# Reshaping a nanobody against an EthD domain protein

Our target was an EthD domain-containing protein from the Sphingomonadaceae, a family of bacteria.

Here is its sequence: MKLLCLLKRKAGMTAQEFRDYYEANHVPLVTRLLPFFTAYERNYRNPEHEFAPAHVGNQFTGPDFDVVTEISFASAEDYRRMLAALEDPAIGEPIRRDEENFLDRDSLALYMVDTISSPGAITPS

The binder was a nanobody of 114 residues, which began as: DVQLQESGGGLVQAGGSLRLSCAASGSVFSDGAAGWWRQAPGKEREFVARIFRGKTKVLADSVKGRFTISIDSAENTLALQMNRLKPEDTAVYYCFAIDERVYWGQGTQVTVSS

The two are predicted to dock like this:
């Protein structure tokens, strides 16, 4: 089970400052306080490789976000434990305060998704 | 509802050791997350250590190498072994467990004299 978080940087930050802060400060904080996930992945936009497929034209102008964070859980129970932890002010308030240092919290978007995968034509070695 | 009870606090000289224990009235340590926070006078609560599903451990940088967290499944207890204690470790230590909600103990005082 996977949660997608579409995040936008706080006004006045560069994309590099946002990434540096998130990786150095918020990621260790979240990992320390919320142990319930099997994966915690940040997917930053890579504008140097944003070449749209010819059949769709330029589609890299869509929703305004800086990173898609993916959080994976082994079960719905572990996700509920994370939610319960966040409701406790001792755990949730440090995380909320740190978000104010680098996120535009008004633009947060959360989606719970089902992940369905197909095997690739190329096997990495 | 689960109740948590800390024990093992007290007064110790700098460089000494203490072992804190946390007993639970229900089974919360083996499947969930459990650990310790502390609060020094005039400061906010600070994370000390946690263990997830009896195995995955994280300790705060300030205590890493000095403190050890463990679970005794047979006794249904969480332990914090505190070695090489410093005056800055003086605080009320709170046991916590996270399952369907966060459970907190009432705290045990640890005082480290110089």

Residues are numbered sequentially along each chain, not by an antibody scheme. The site on the target was mostly helical, with P35, F36 and D88 contributed by loops. It offered nonpolar surface at L33, P35, F36, A85, A90 and I91, along with the charged residues R32, E77, D78, R81, D88 and R97. The nanobody met it with all three CDR loops and part of its framework.

Keep in mind that every structure and binding effect here was computed, and none was measured. At each step, a script changed the best design so far, which I'll call the parent sequence, and the variant was compared with that parent.

## Step 1: R53->T

Let's begin in CDR2, where binder R53 made a salt bridge with target D78 while lying near the like charge of target R81. Taken alone, the R53->T variant was predicted to bind less tightly than the parent sequence. It had no reliable placement on the target and was dropped. Threonine removed a possible repulsion, but presumably the salt bridge was worth more.

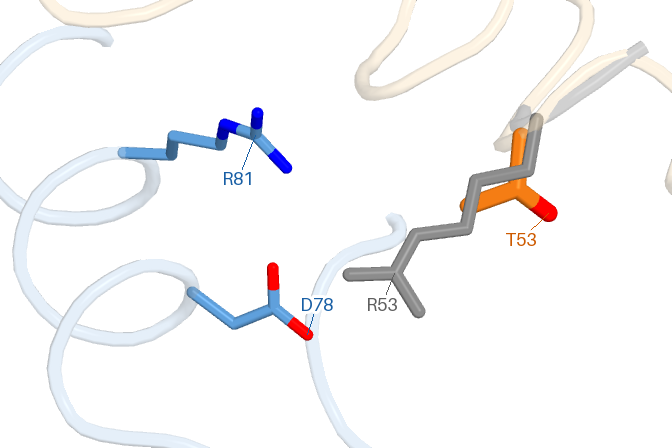
R53->T is laid onto the parent's pose near target D78 and R81, with the old side chain gray, the new one orange and target residues blue. Only one of the repeated predictions is pictured each time, with dashes for its possible hydrogen bonds; the text follows the consensus of the predictions, so the two can differ.

## Step 2: G32->N

In CDR1, binder G32 only grazed target R81. Given G32->N, the binder was expected to bind worse, so glycine stayed. The modelled complex was too uncertain to supply contacts. Perhaps the loop needed glycine's flexibility, or had little room for a side chain.

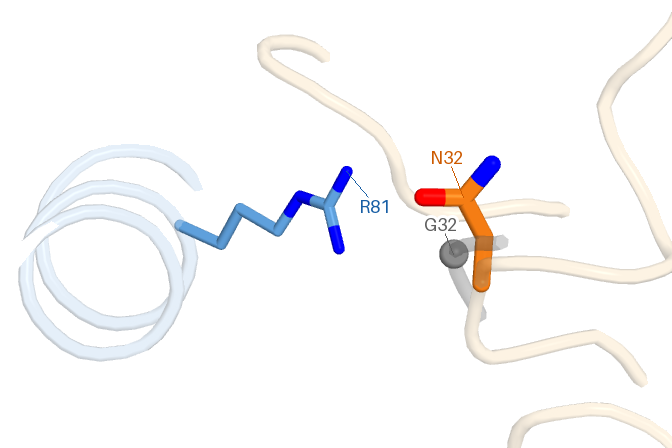
G32->N is shown beside target R81.

## Step 3: D31->N and R53->G

This step removed two charges. Binder D31 had a salt bridge and a backbone hydrogen bond to target R81 and sat near the acidic E77, while binder R53 paired with target D78. Introduced together, D31->N and R53->G were a predicted setback for binding, and neither was kept. No dependable pose emerged. Losing both salt bridges is a plausible cause, though we can't divide the blame.

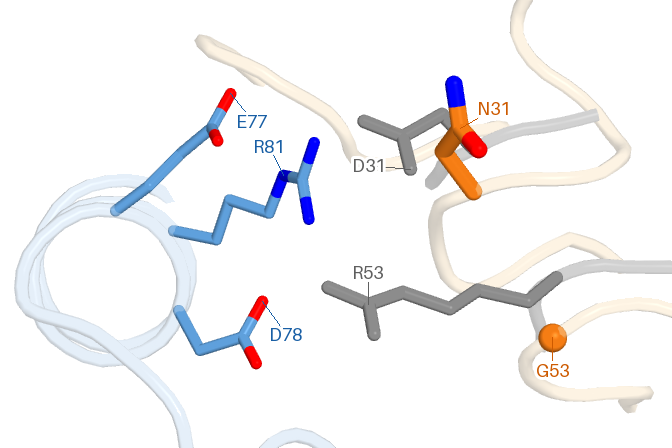
D31->N and R53->G are shown with target E77, D78 and R81.

## Step 4: V102->Q

Over in CDR3, binder V102 rested against target D88 and I91. On its own, the V102->Q variant was computed to bind less tightly than the parent sequence and was set aside. Its position on the target was unresolved, but a long, polar glutamine was probably a poor substitute for a compact, nonpolar contact.

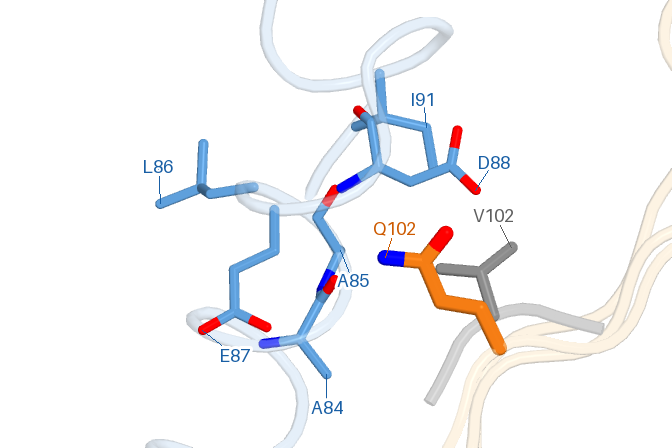
V102->Q is overlaid on the parent's pose, near target A84, A85, D88 and I91.

## Step 5: I98->R

Binder I98, also in CDR3, lay against target F36 and A85. With I98->R, the predictions said the binder would likely bind worse, and isoleucine remained. The variant found no convincing fit. Arginine would bring a bulky positive group to a nonpolar patch near target R81, which may explain the result.

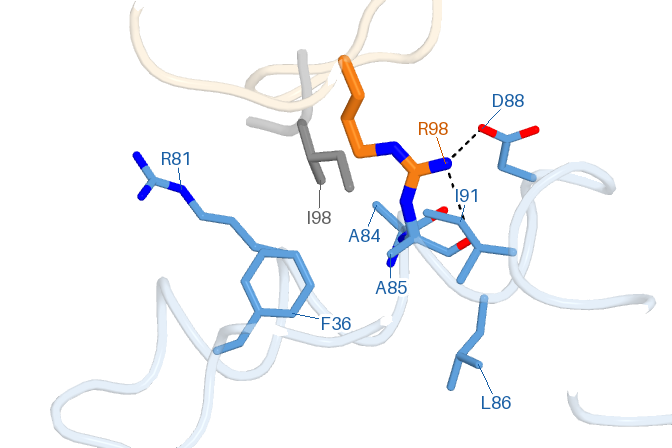
I98->R is shown among target residues including F36, R81, A85 and I91.

## Step 6: V58->G

Back in CDR2, binder V58 leaned on target R32. Introduced into this binder, V58->G was a setback for modelled binding and went no further. There was no trustworthy structure to inspect, but glycine has no side chain to lay against the arginine, and it may also have loosened the backbone.

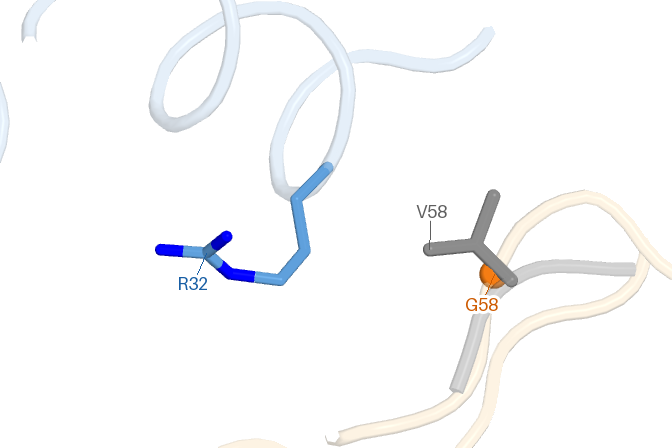
V58->G is shown next to target R32.

## Step 7: A33->D

The methyl group of binder A33, in CDR1, touched target P35 and F36. By itself, A33->D gave a variant expected to bind less tightly than the parent sequence, which stood. The variant could not be placed with confidence. Burying a carboxylate against proline and phenylalanine would strip away its water without offering a partner, a likely source of the penalty.

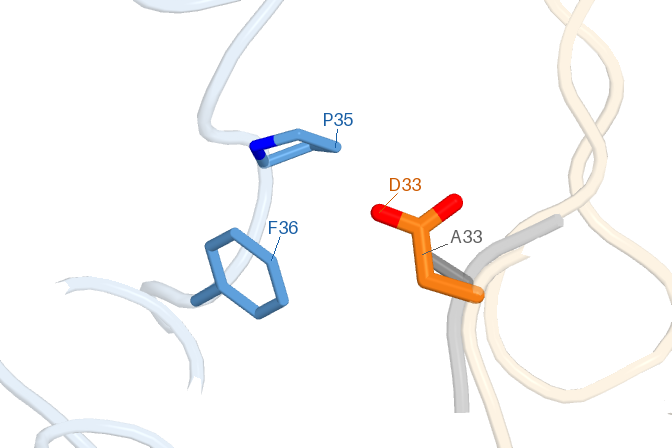
A33->D is shown with target P35 and F36.

## Step 8: G32->E

Here we returned to binder G32 and its faint contact with target R81. Given G32->E, the binder was predicted to bind worse, and the change was discarded. You might have pictured glutamate pairing with that arginine, but no reliable pose supported the idea. As with asparagine, giving up glycine may itself have been the cost.

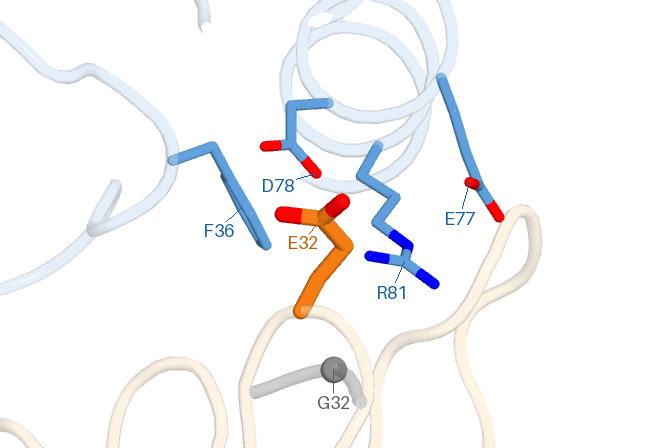
G32->E is superimposed on the parent's pose, with target F36, E77, D78 and R81.

## Step 9: D31->E

Next door, binder D31 held target R81 by a salt bridge and a backbone hydrogen bond, close to target E77. Introduced here, D31->E was neutral for predicted binding, so the parent sequence stayed. Glutamate kept the backbone hydrogen bond but lost both the salt bridge and the close approach to E77. The lost attraction and the relieved repulsion may have cancelled.

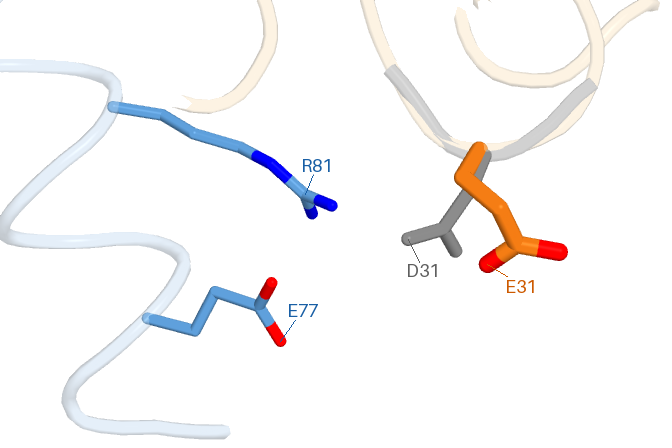
D31->E is shown with target E77 and R81.

## Step 10: V58->Y

This change put an aromatic ring where binder V58 met target R32. Taken alone, the V58->Y variant was predicted to bind more tightly, and it became the parent sequence. Tyrosine still lay against R32, and elsewhere binder I98 gained contact with target I91. A broad ring can cover more of an arginine than valine can, a reading that also fits the result with glycine.

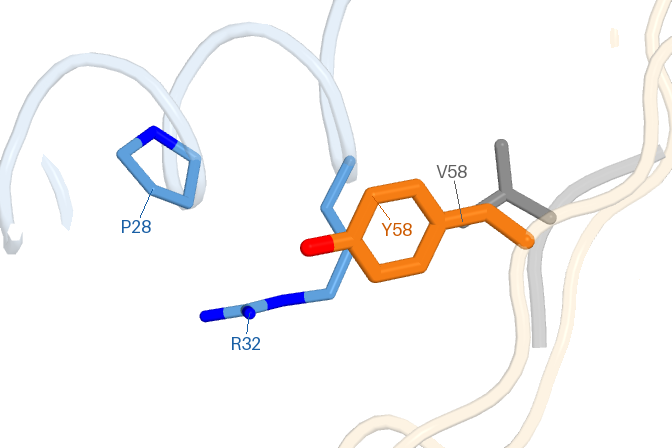
V58->Y is shown beside target P28 and R32.

## Step 11: Y58->L

Binder Y58, resting on target R32, was then exchanged for leucine. With Y58->L, the binder was expected to bind worse, so tyrosine was retained. Leucine still touched R32, and binder D31 regained a salt bridge to target R81 that this parent lacked. However, binder R50 lost its hydrogen bond to the backbone of target R32, and binder I98 lost target I91. The ring apparently seated the interface in a way that leucine did not.

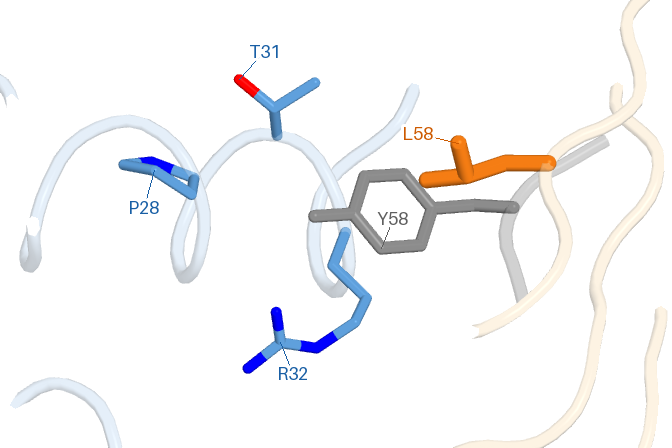
Y58->L is shown with target P28, T31 and R32.

## Step 12: I98->V

Binder I98 now touched target F36, A85 and I91, and I98->V shortened it by one carbon. Introduced into this binder, the change was a large setback for predicted binding and was rejected. No credible pose remained. Together with the arginine result, this suggested that the position needed a particular size and shape as well as nonpolar character.

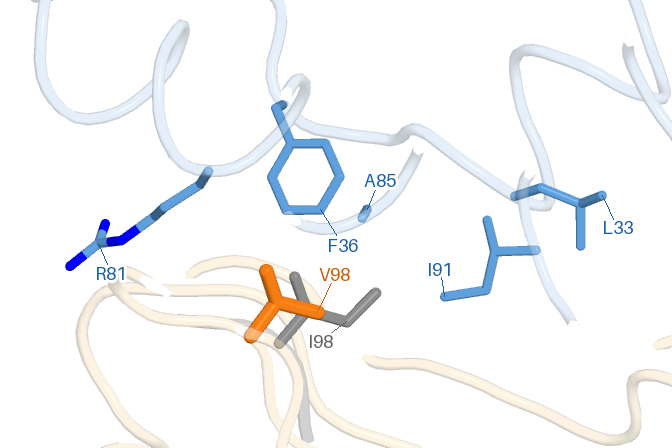
I98->V is shown among target L33, F36, R81, A85 and I91.

## Step 13: T56->D

Binder T56, in CDR2, had no lasting contact with the target. On its own, the T56->D variant was computed to bind more tightly than the parent sequence, and it was carried forward. Aspartate made no steady contact either, and binder A33 lost its touch on target P35. The contacts don't explain this gain.

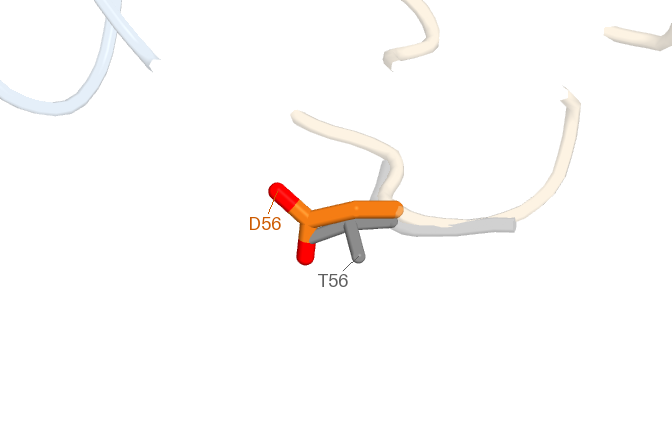
T56->D is shown with no target residue close enough to draw.

## Step 14: D31->W and G32->E

In this parent, binder D31 and G32 each only brushed target R81. Given D31->W and G32->E together, the binder was predicted to bind worse, and both were dropped. E32 did form a salt bridge with target R81, but W31 found no steady partner, and binder W37 and I98 both lost target I91. The new charge pair may have come at the expense of packing, though neither change was isolated in this parent.

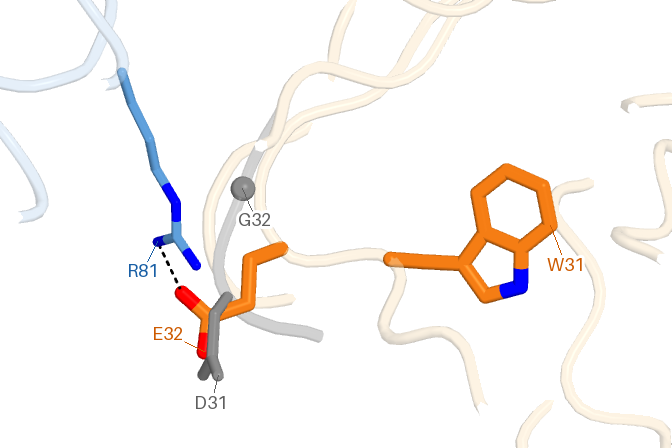
D31->W and G32->E are shown with target R81.

## Step 15: K57->I

Binder K57 was another CDR2 residue without a persistent target contact. Introduced here, K57->I was a neutral change for computed binding and was not adopted. Isoleucine didn't engage the target either, which probably explains the indifference, although binder W37 lost contact with target I91.

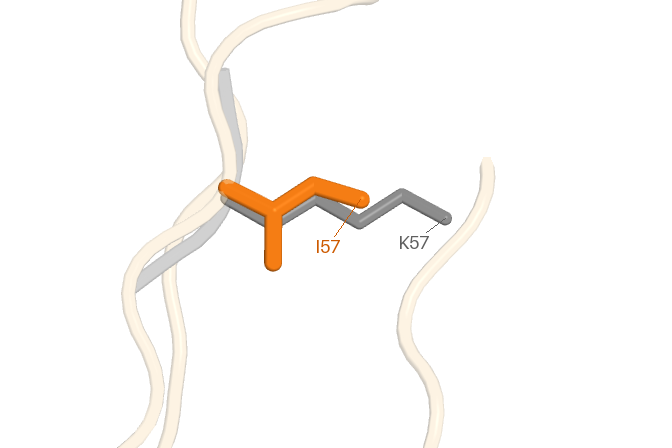
K57->I is shown with no target residue in drawing range.

## Step 16: R53->K

Binder R53 still paired with target D78, close to target R81. Taken alone, the R53->K variant was expected to bind more tightly, and it became the parent sequence. Lysine kept both the salt bridge and the like-charged neighbour. Binder D31 recovered its backbone hydrogen bond to target R81, and binder I98 gained contact with the same arginine, while binder W37 lost target I91. Unlike threonine or glycine, lysine preserved the charge, and its smaller tip may have let R81 settle against the binder.

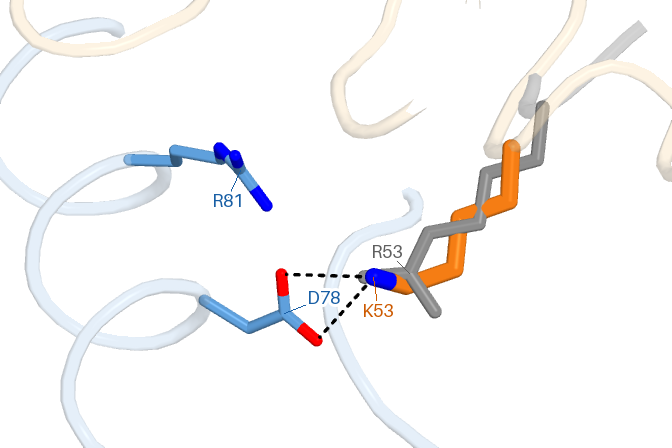
R53->K is shown with target D78 and R81.

## Step 17: S30->D

In CDR1, binder S30 made no regular contact with the target. With S30->D, the binder was predicted to bind about as before, so serine stayed. Aspartate also found no partner. Set beside step 13, this suggested that extra negative charge was no general recipe.

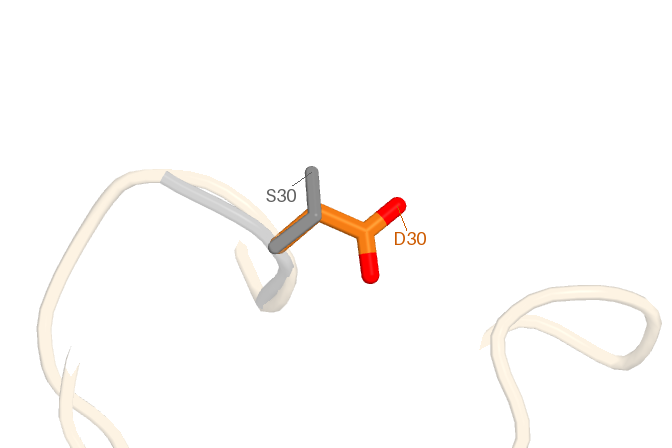
S30->D is shown without any target residue near enough to include.

## Step 18: V102->N

We came back to binder V102, which lay against target D88 and I91. Introduced into this binder, V102->N was a major setback for modelled binding, and valine was kept. The variant had no well-defined pose. Both amides tried here had fared poorly, which pointed to polarity, or the loss of valine's branched shape, more than to length.

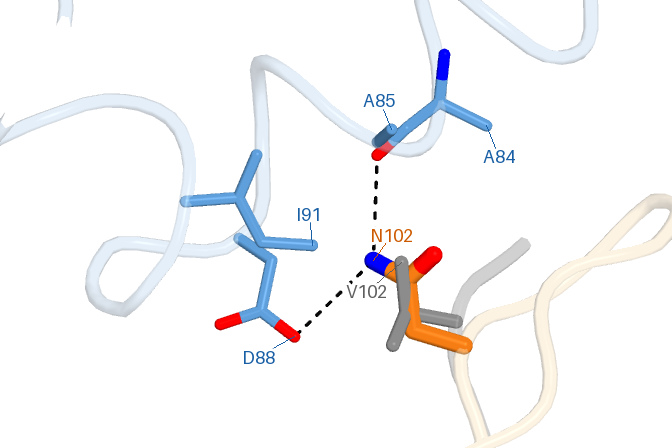
V102->N is shown with target A84, A85, D88 and I91.

## Step 19: A33->L and F52->W

This step enlarged two binder residues: A33, which touched target F36, and F52 in CDR2, which touched target P35 and F36. Taken together, A33->L and F52->W gave a variant predicted to bind more tightly than the parent sequence, and both were kept.

Binder L33 reached both P35 and F36. W52 kept phenylalanine's contacts, extended to target D78 and R81, and made a hydrogen bond to the backbone of target P35. Elsewhere, target I91 traded binder I98 and V102 for binder W37 and W104, and W37 also gained target A90. Fuller packing and the added hydrogen bond probably helped, but neither change can be credited alone.

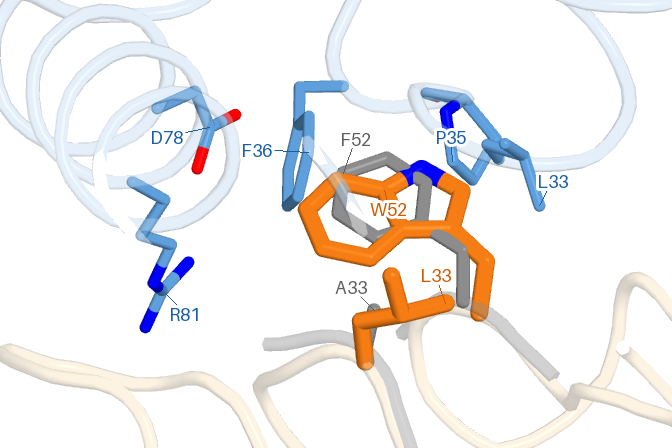
A33->L and F52->W are shown with target L33, P35, F36, D78 and R81.

## What this target wants from a binder

The best design carried A33->L, F52->W, R53->K, T56->D and V58->Y. It was predicted to bind far better than the starting nanobody, with a confidently modelled interface.

Its sequence was: DVQLQESGGGLVQAGGSLRLSCAASGSVFSDGLAGWWRQAPGKEREFVARIWKGKDKYLADSVKGRFTISIDSAENTLALQMNRLKPEDTAVYYCFAIDERVYWGQGTQVTVSS

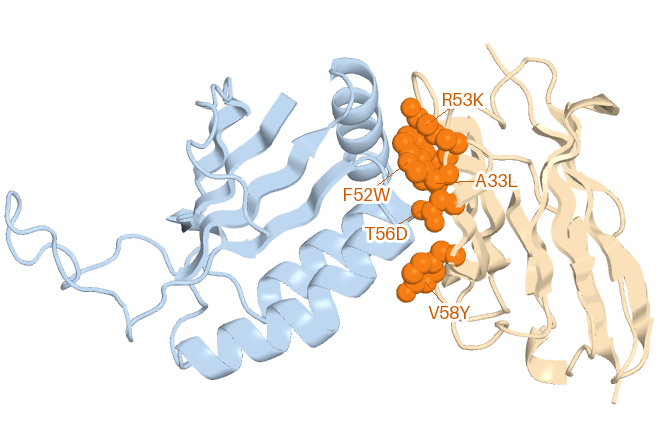
The whole final complex is shown with the target pale blue, the binder pale orange and the side chains that differ from the start as orange spheres.

So what should you take away? The predictions favored close, largely nonpolar packing around target P35 and F36, supplied by binder L33 and W52 as a pair and by isoleucine at 98. They also favored valine at binder position 102, which ended against target A84 and D88, and a tyrosine ring at 58 against target R32. Opposite target D78 they favored a positive charge at binder position 53, with lysine ahead of arginine. Glycine was preferred at binder position 32 and aspartate at 56, the latter for no visible reason.

Several unchanged binder residues also carried the modelled interface. W37, F47 and W104 together covered target R32, L33, D88, A90 and I91. Binder R50 bonded to the backbone of target T31 and R32, while binder E44 and D99 paired with target R97 and R81, respectively. None was varied, so their best side chains remain unknown.

The predictions disfavored charge at binder positions 33 and 98, polar amides at 102, and removing the side chain at 58 or the charge at 53. They also argued for care with changes that look conservative: taking a single carbon from binder I98 produced one of the largest predicted losses.